The target was the adenylyltransferase SoFic-like C-terminal domain-containing protein from Alphaproteobacteria.

Target sequence: MNAGEASVATEARGVAQTAKDTLALIEGMRVLMADYKQRIRADHPKGYSQDLLNELFRHPYTRIKYVEQELGVSRPTATKYLDTLAAAGFLDKQRIGRNNYYMNQRLVALFVDGAA

Starting nanobody, numbered sequentially along the chain: QVQLVESGGGLVQAGGSLRLSCAASGRGFFLMIMGWYRQAPGKQRELVAAIMPDGDTEYGDFVKGRFTISRGNAKNTVYLQMNSLSVEDTAVYYCAAGRPEGDYFDLYDPNDYDYWGQGTQVTVSS

Here is the predicted structure of the unmutated complex.
Amino acid sequence: MNAGEASVATEARGVAQTAKDTLALIEGMRVLMADYKQRIRADHPKGYSQDLLNELFRHPYTRIKYVEQELGVSRPTATKYLDTLAAAGFLDKQRIGRNNYYMNQRLVALFVDGAA
Amino acid sequence: QVQLVESGGGLVQAGGSLRLSCAASGRGFFLMIMGWYRQAPGKQRELVAAIMPDGDTEYGDFVKGRFTISRGNAKNTVYLQMNSLSVEDTAVYYCAAGRPEGDYFDLYDPNDYDYWGQGTQVTVSS
């Protein structure tokens, strides 16, 4: 393989690997999101909405204020939703400085372990 | 795992400004709590500023609006803009990073941060 062909092949392989890694991450997120959807709807139907599920997957973390904003619910309602999900193991509630963060640790793992 | 390298320290006259940079390497930078600490001779290491993954910030009381922490996602870099410097700001400045473990991450406890840079000297002359 001459220098020009080697360079093109290397770039094509690099692009294919990056795209493959991105597709794997997207599929992992889809599977995790489907699992959360099924389990939350089954076990916590009163708190479930598509908007809540979307918020849990917008970032690997969320806060009561973000749930209030995105779902249009009161602070006590947002707190109840998040604390219920934390008690059920979907989120890990952590105080960082003055604020409580609810970490989606399985989503964190996809970003950390799945990034190339 | 995560390596932190500070730069931007040096000698500056009182009332002057410096900008510190902390280049981070490793996976998961965007999920870490990042902080700047300082240690003057004979004193304990103290929090200057911290920045959370969502961009929220906290500052040590002595900062009084003079310093600003920020992060550049594209370069995995944390910055500390230091204005209105005084002799009391003379110290070694350290970049620190941590992931929360357990129920509580104390921004003001150096033991909660997992990774530390080597430090950069800031000296403010009168």

All structures and changes in binding described here were predicted, not measured.

## Mutant 1

One would expect the nanobody carrying F30Y and Y108V to bind about as tightly as the starting design. In CDR1, Y30 rested against target P60 and F111 just as F30 had, suggesting that either aromatic ring suited this nonpolar patch. Position 108 in CDR3 made no steady target contact before or after. The starting sequence remained the working design.

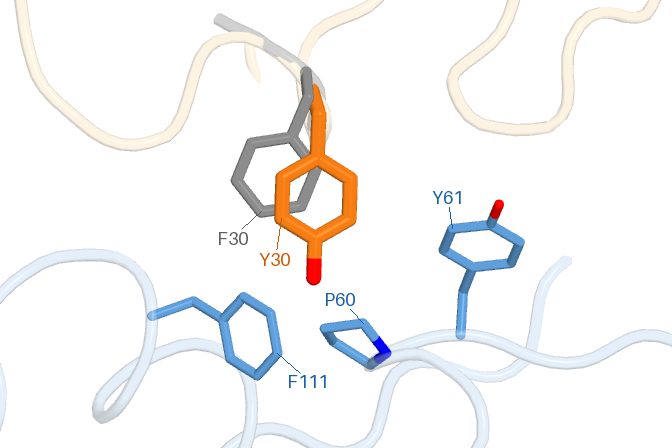
F30Y is shown with the old side chain in gray, the new one in orange, and target P60, Y61 and F111 in blue. Dashes in these pictures mark polar contacts in a single prediction; a bond that most other predictions lack is treated as absent in the text.

## Mutant 2

As a result of F30I, D54F and E58Y, predicted affinity fell sharply. The mutant could not be placed reliably on the target, leaving only the old contacts as clues. In CDR2, D54 had formed a salt bridge with target R63 and hydrogen bonds with target Y66 and Y101, while E58 had paired with target R98. Losing these charges was a plausible cause, although the ring of F30 was lost too.

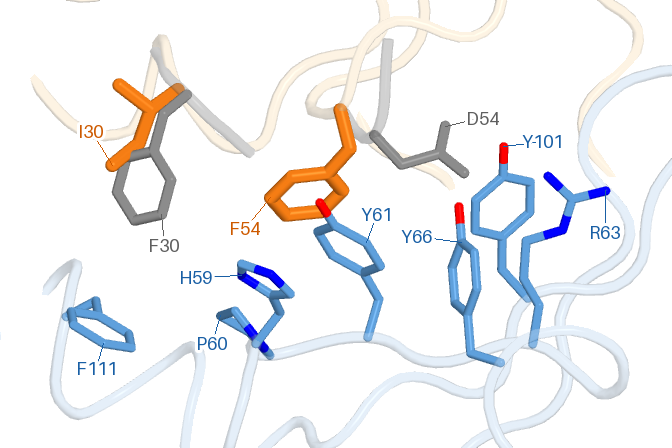
D54F and F30I are overlaid on the working design's pose, near target P60, R63, Y101 and F111.

## Mutant 3

Given F30V, D56W and P100L, the mutant was expected to fall far short of the working design in binding. No dependable complex emerged. The substitutions removed the ring beside target P60 and F111, another CDR2 salt bridge to target R63, and a CDR3 proline that had lain against target Q94 and I96. Their effects could not be separated.

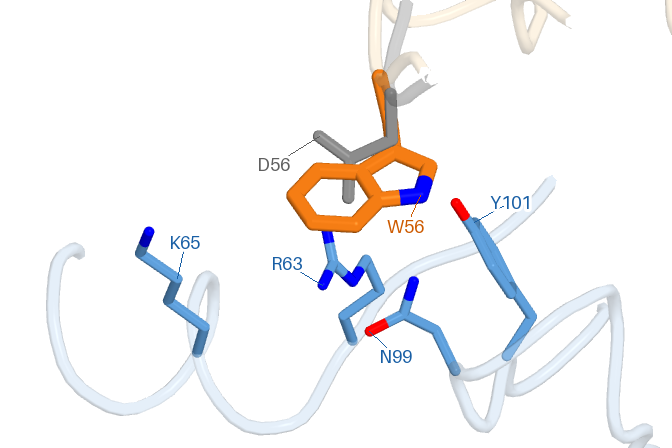
D56W is shown with target R63, K65, N99 and Y101.

## Mutant 4

One would expect R27S, P53S and R99G together to make binding much weaker than in the working design. Previously, R27 in CDR1 had hydrogen-bonded to the backbone of target V112, P53 in CDR2 had leaned on target Y61, and R99 in CDR3 had grazed target V112. The smaller replacements may have lacked reach or loosened the loops, but the mutant's binding geometry was too uncertain to tell.

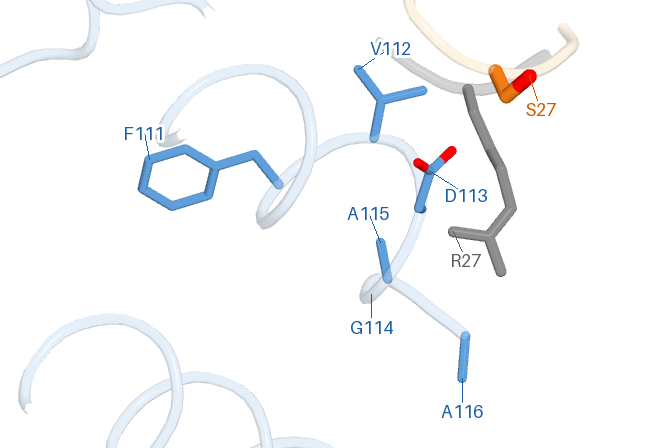
R27S is overlaid on the working design's pose, beside target F111 through A116.

## Mutant 5

With I33V and P53V, predicted affinity increased. Shortening residue 33 in CDR1 left it only brushing target I96, whereas V53 kept the proline's contact with target Y61 and also reached target Y101. A branched nonpolar side chain suits tyrosine rings, so the added contact was a reasonable explanation, though neither substitution was tested alone. Both entered the working design.

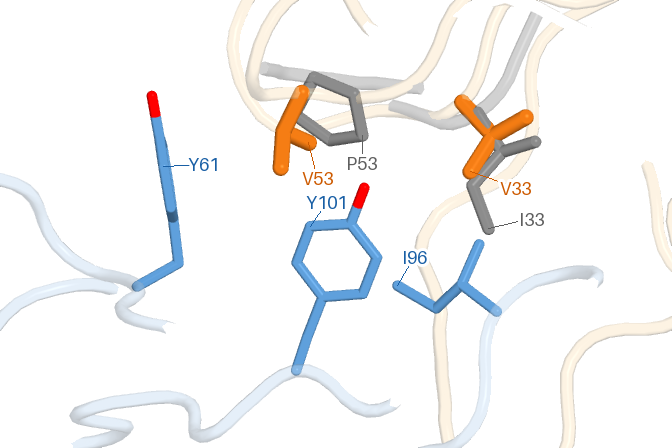
P53V and I33V are shown with target Y61, I96 and Y101.

## Mutant 6

Given F30V and F105W, binding was expected to fall well below that of the new working design. V30 lost the contact with target F111. In CDR3, F105 had formed backbone hydrogen bonds with target R95 and G97, much as neighboring strands do in a sheet. W105 still touched target I96, but those bonds disappeared, as did the one from binder D103 to target R95. The larger ring may have pushed the loop out of alignment. The mutant was set aside.

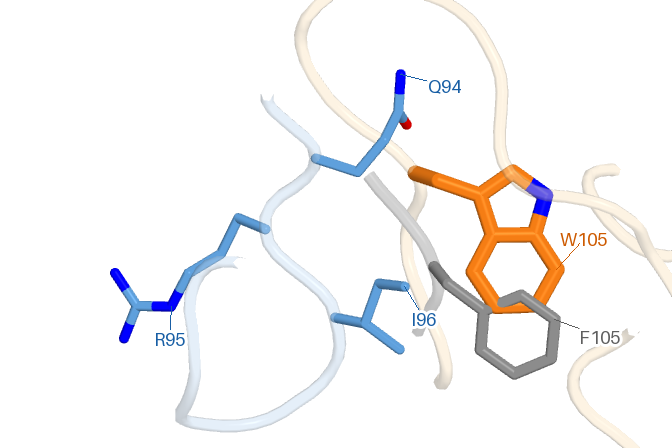
F105W is shown beside target Q94, R95 and I96.

## Mutant 7

One would expect the F30M, D54H and E58Y mutant to bind far more weakly than the working design. It had no convincing placement on the target. Histidine and tyrosine can form hydrogen bonds, but neither supplies the negative charge that had complemented target R63 and R98. Flexible methionine may also have been a poor stand-in for the ring against target F111.

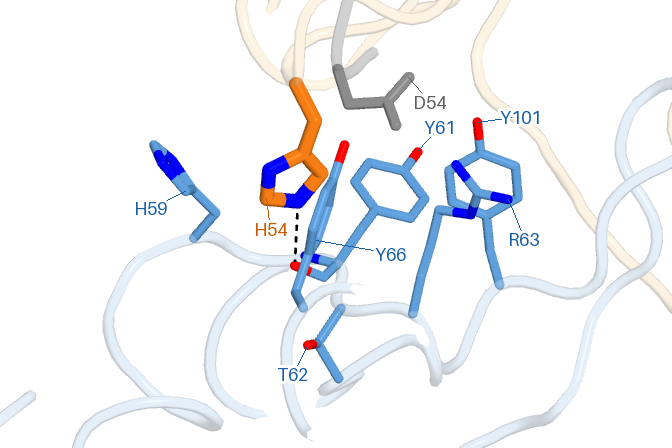
D54H is shown among target Y61, R63, Y66 and Y101.

## Mutant 8

As a result of E58D, P100A and D109N, computed affinity rose. The shorter D58 preserved the salt bridge to target R98, and neighboring binder T57 gained a backbone hydrogen bond to that arginine. A100 kept a backbone hydrogen bond to target Q94 and now lay against that residue instead of target I96. Position 109 in CDR3 had no lasting target contact in either form. The smaller residues at 58 and 100 may have let their loops settle more favorably. All three substitutions were carried forward.

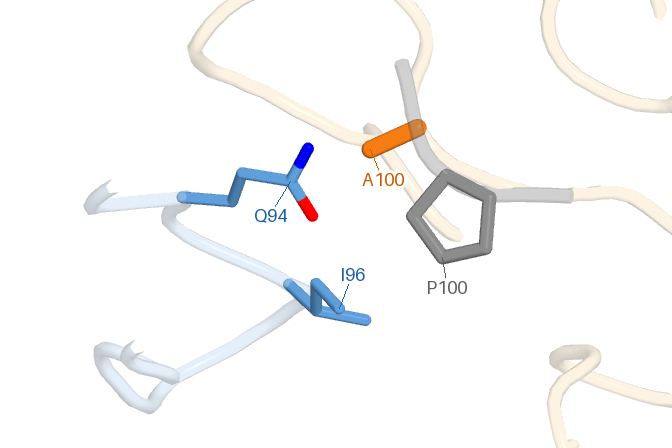
P100A is shown with target Q94 and I96.

## Mutant 9

Given L31I, G102V and D103G, the mutant was expected to fall short of the updated working design in binding. In CDR1, I31 retained contact with target P60 and V108 but exchanged target F111 for V112. In CDR3, residue 102 still only skimmed target Q94, and G103 kept the backbone hydrogen bond to target R95. These small differences did not clearly explain the result, and the substitutions were dropped.

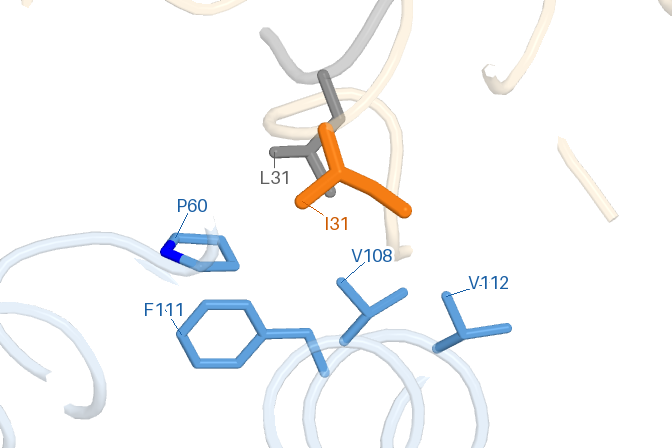
L31I is shown with target P60, V108, F111 and V112.

## Mutant 10

One would expect L31M, A100L and G102Y to weaken the working design's binding greatly. L31 had nestled against target P60, V108 and F111, of which M31 kept only the proline. L100 left target Q94 for target I96 and M103, while Y102 acquired a backbone hydrogen bond to target Q94. The new CDR3 contacts apparently did not make up for the contacts lost in both loops.

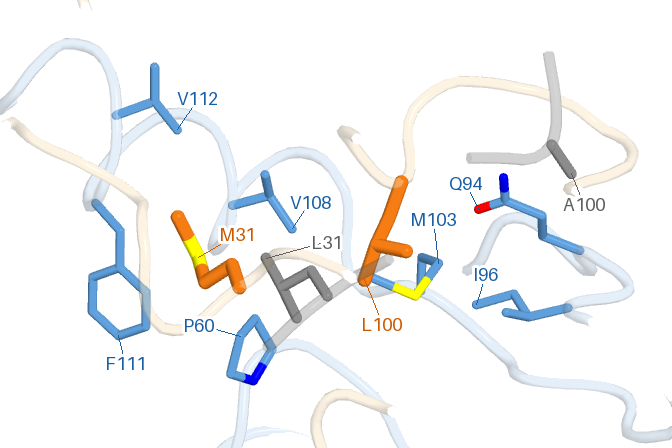
L31M and A100L are shown with target P60, Q94, I96, M103, V108 and F111.

## Mutant 11

Following D54V and G102H, predicted affinity dropped steeply. V54 touched target H59, Y61 and Y66, but lacked the aspartate's salt bridge to target R63 and its hydrogen bonds to target Y66 and Y101. Nearby, binder V53 lost target Y101, and binder T57 lost its bond to target R98. New hydrogen bonds, from the H102 backbone to target Q94 and from binder D56 to target Y101, did not compensate. This suggested that nonpolar contact could not replace the polar network of D54, though G102H may have contributed.

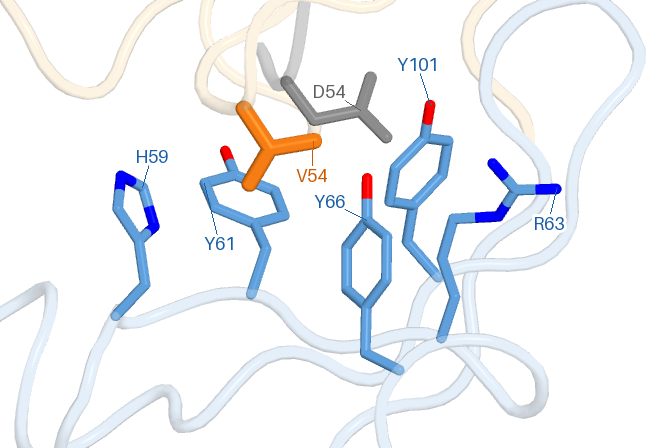
D54V is shown among target H59, Y61, R63, Y66 and Y101.

## Mutant 12

Given D54M, Y104R and F105E, the mutant was expected to trail the working design in binding by a wide margin. No reliable bound structure was obtained. Besides removing the D54 carboxylate, the substitutions put a positive charge where Y104 in CDR3 had lain against target R95, and a negative one where F105 had covered nonpolar target I96. Any of these mismatches could have mattered.

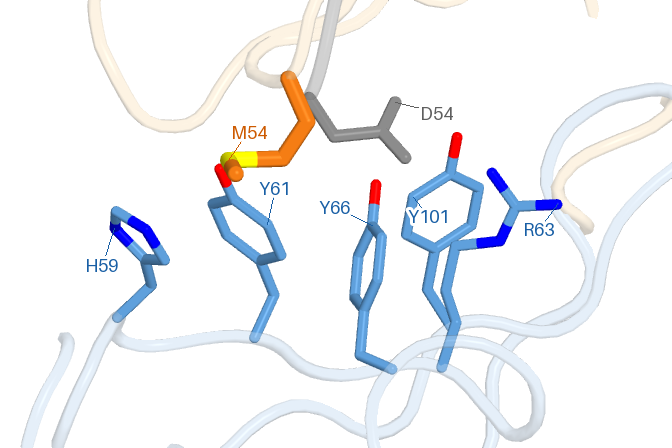
D54M is overlaid on the working design's pose, near target R63, Y66 and Y101.

## Mutant 13

One would expect the D58Y and F105Y mutant to bind much less tightly than the working design. Its position on the target was unresolved. D58Y removed the charge that had paired with target R98, while F105Y added a hydroxyl to the ring beside target I96. Burying an unpaired hydroxyl is costly, so either substitution might have been responsible.

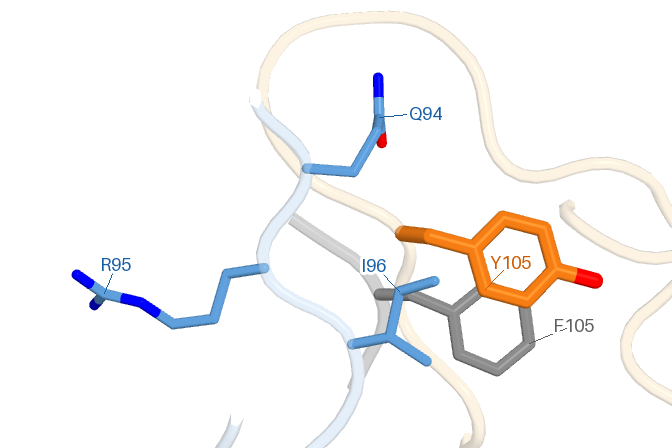
F105Y is shown beside target Q94, R95 and I96.

## Mutant 14

As a result of R27N, D54M and F105Q, modelled affinity decreased greatly. There was no trustworthy complex to inspect, but each CDR had been altered at a contact. N27 had less reach toward the backbone of target V112, M54 had no charge for target R63, and Q105 offered a polar amide where a ring had met target I96.

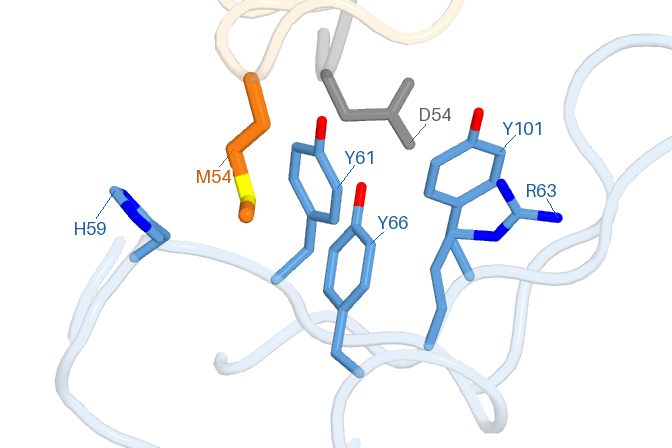
D54M is shown with target Y61, R63, Y66 and Y101.

## Mutant 15

Given D58Y and Y104F, expected binding fell far below that of the working design. Again, no bound arrangement could be assigned with confidence. Y104F preserved the ring that had rested on target R95, making the lost salt bridge to target R98 the likelier cause. Every mutant containing Y58 had fared similarly, though always alongside other substitutions.

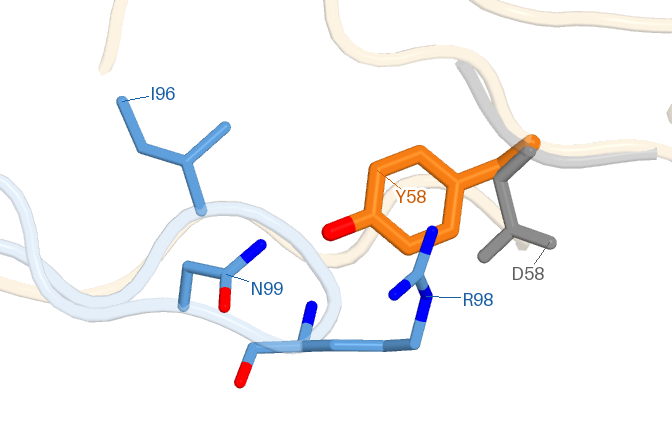
D58Y is overlaid on the working design's pose, near target I96, R98 and N99.

## Mutant 16

One would expect the M34V, E101R and D103S mutant to bind more tightly than the working design. Neither residue 34 in CDR1 nor residue 101 in CDR3 touched the target consistently, before or after, and S103 kept the backbone hydrogen bond to target R95. The contacts therefore did not explain the gain, which may have arisen indirectly through loop shape. All three substitutions joined the working design.

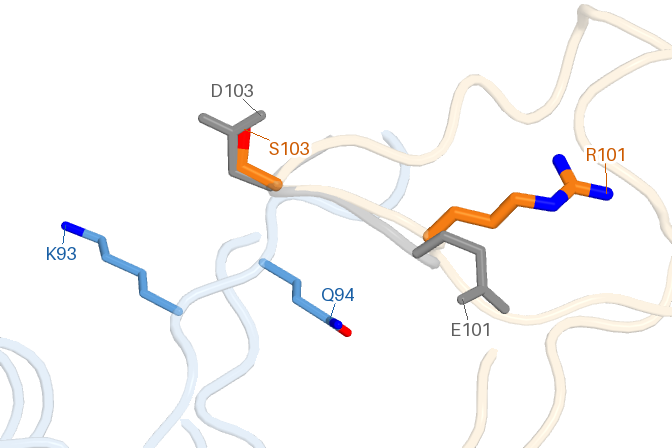
D103S and E101R are shown with target K93 and Q94.

## Mutant 17

With R27W and L31W, predicted affinity declined sharply. R27 had touched target V112 and hydrogen-bonded to the backbone of target F111 and V112, whereas W27 engaged target A115 instead. W31 kept target P60 but traded target V108 for F111, with which binder F30 lost contact. The bulky indoles may have crowded CDR1 out of its earlier fit, and neither was retained.

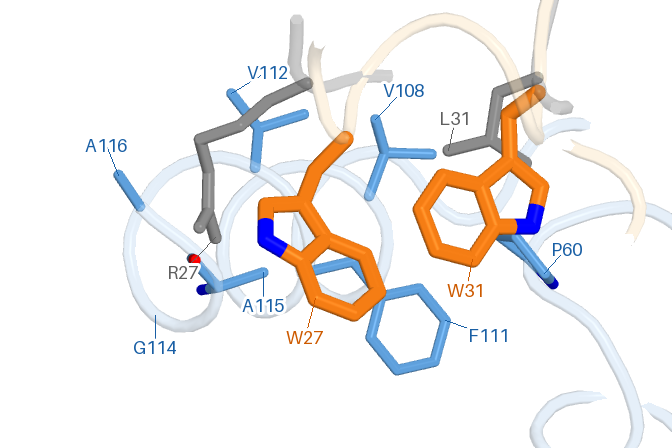
L31W and R27W are shown with target P60, V108, F111, V112 and A115.

## The final design

The best design was mutant 16, which carried I33V, M34V, P53V, E58D, P100A, E101R, D103S and D109N. It was predicted to bind far better than the starting nanobody, and its interface was modelled with confidence.

Final sequence: QVQLVESGGGLVQAGGSLRLSCAASGRGFFLMVVGWYRQAPGKQRELVAAIMVDGDTDYGDFVKGRFTISRGNAKNTVYLQMNSLSVEDTAVYYCAAGRARGSYFDLYNPNDYDYWGQGTQVTVSS

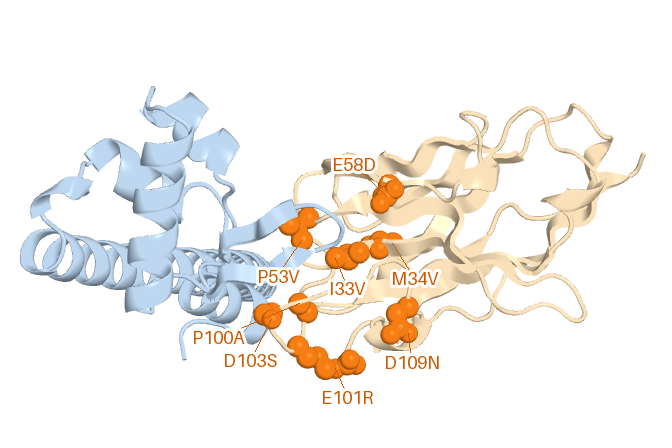
The whole final complex is shown with the target in pale blue, the nanobody in pale orange, and side chains that differ from the start as orange spheres.

## What the target favors

Because substitutions were always combined, preferences at single positions remained inferences. In CDR2, the predictions favored acidic residues facing the target's arginines: D54 and D56 for target R63, and D58 for target R98. Binder D54 also hydrogen-bonded to target Y66 and Y101. Beside these acids, nonpolar M52 and V53 together covered target Y61, I96 and Y101.

In CDR3, the predictions favored backbone pairing of binder residues 103 and 105 with the target stretch from R95 to G97. This was accompanied by small residues at 100 and 103, with Y104 against target R95, F105 against target I96 and L107 against target G97. In CDR1, they favored arginine at 27 to reach the backbone of target F111 and V112, phenylalanine or tyrosine at 30 against target F111, and leucine at 31 against target P60 and V108.

The changes to avoid were those that recurred in mutants with weaker predicted binding: removing the acid at 54, placing tyrosine at 58 or leucine at 100, giving up the ring at 30, and replacing R27, L31 or F105.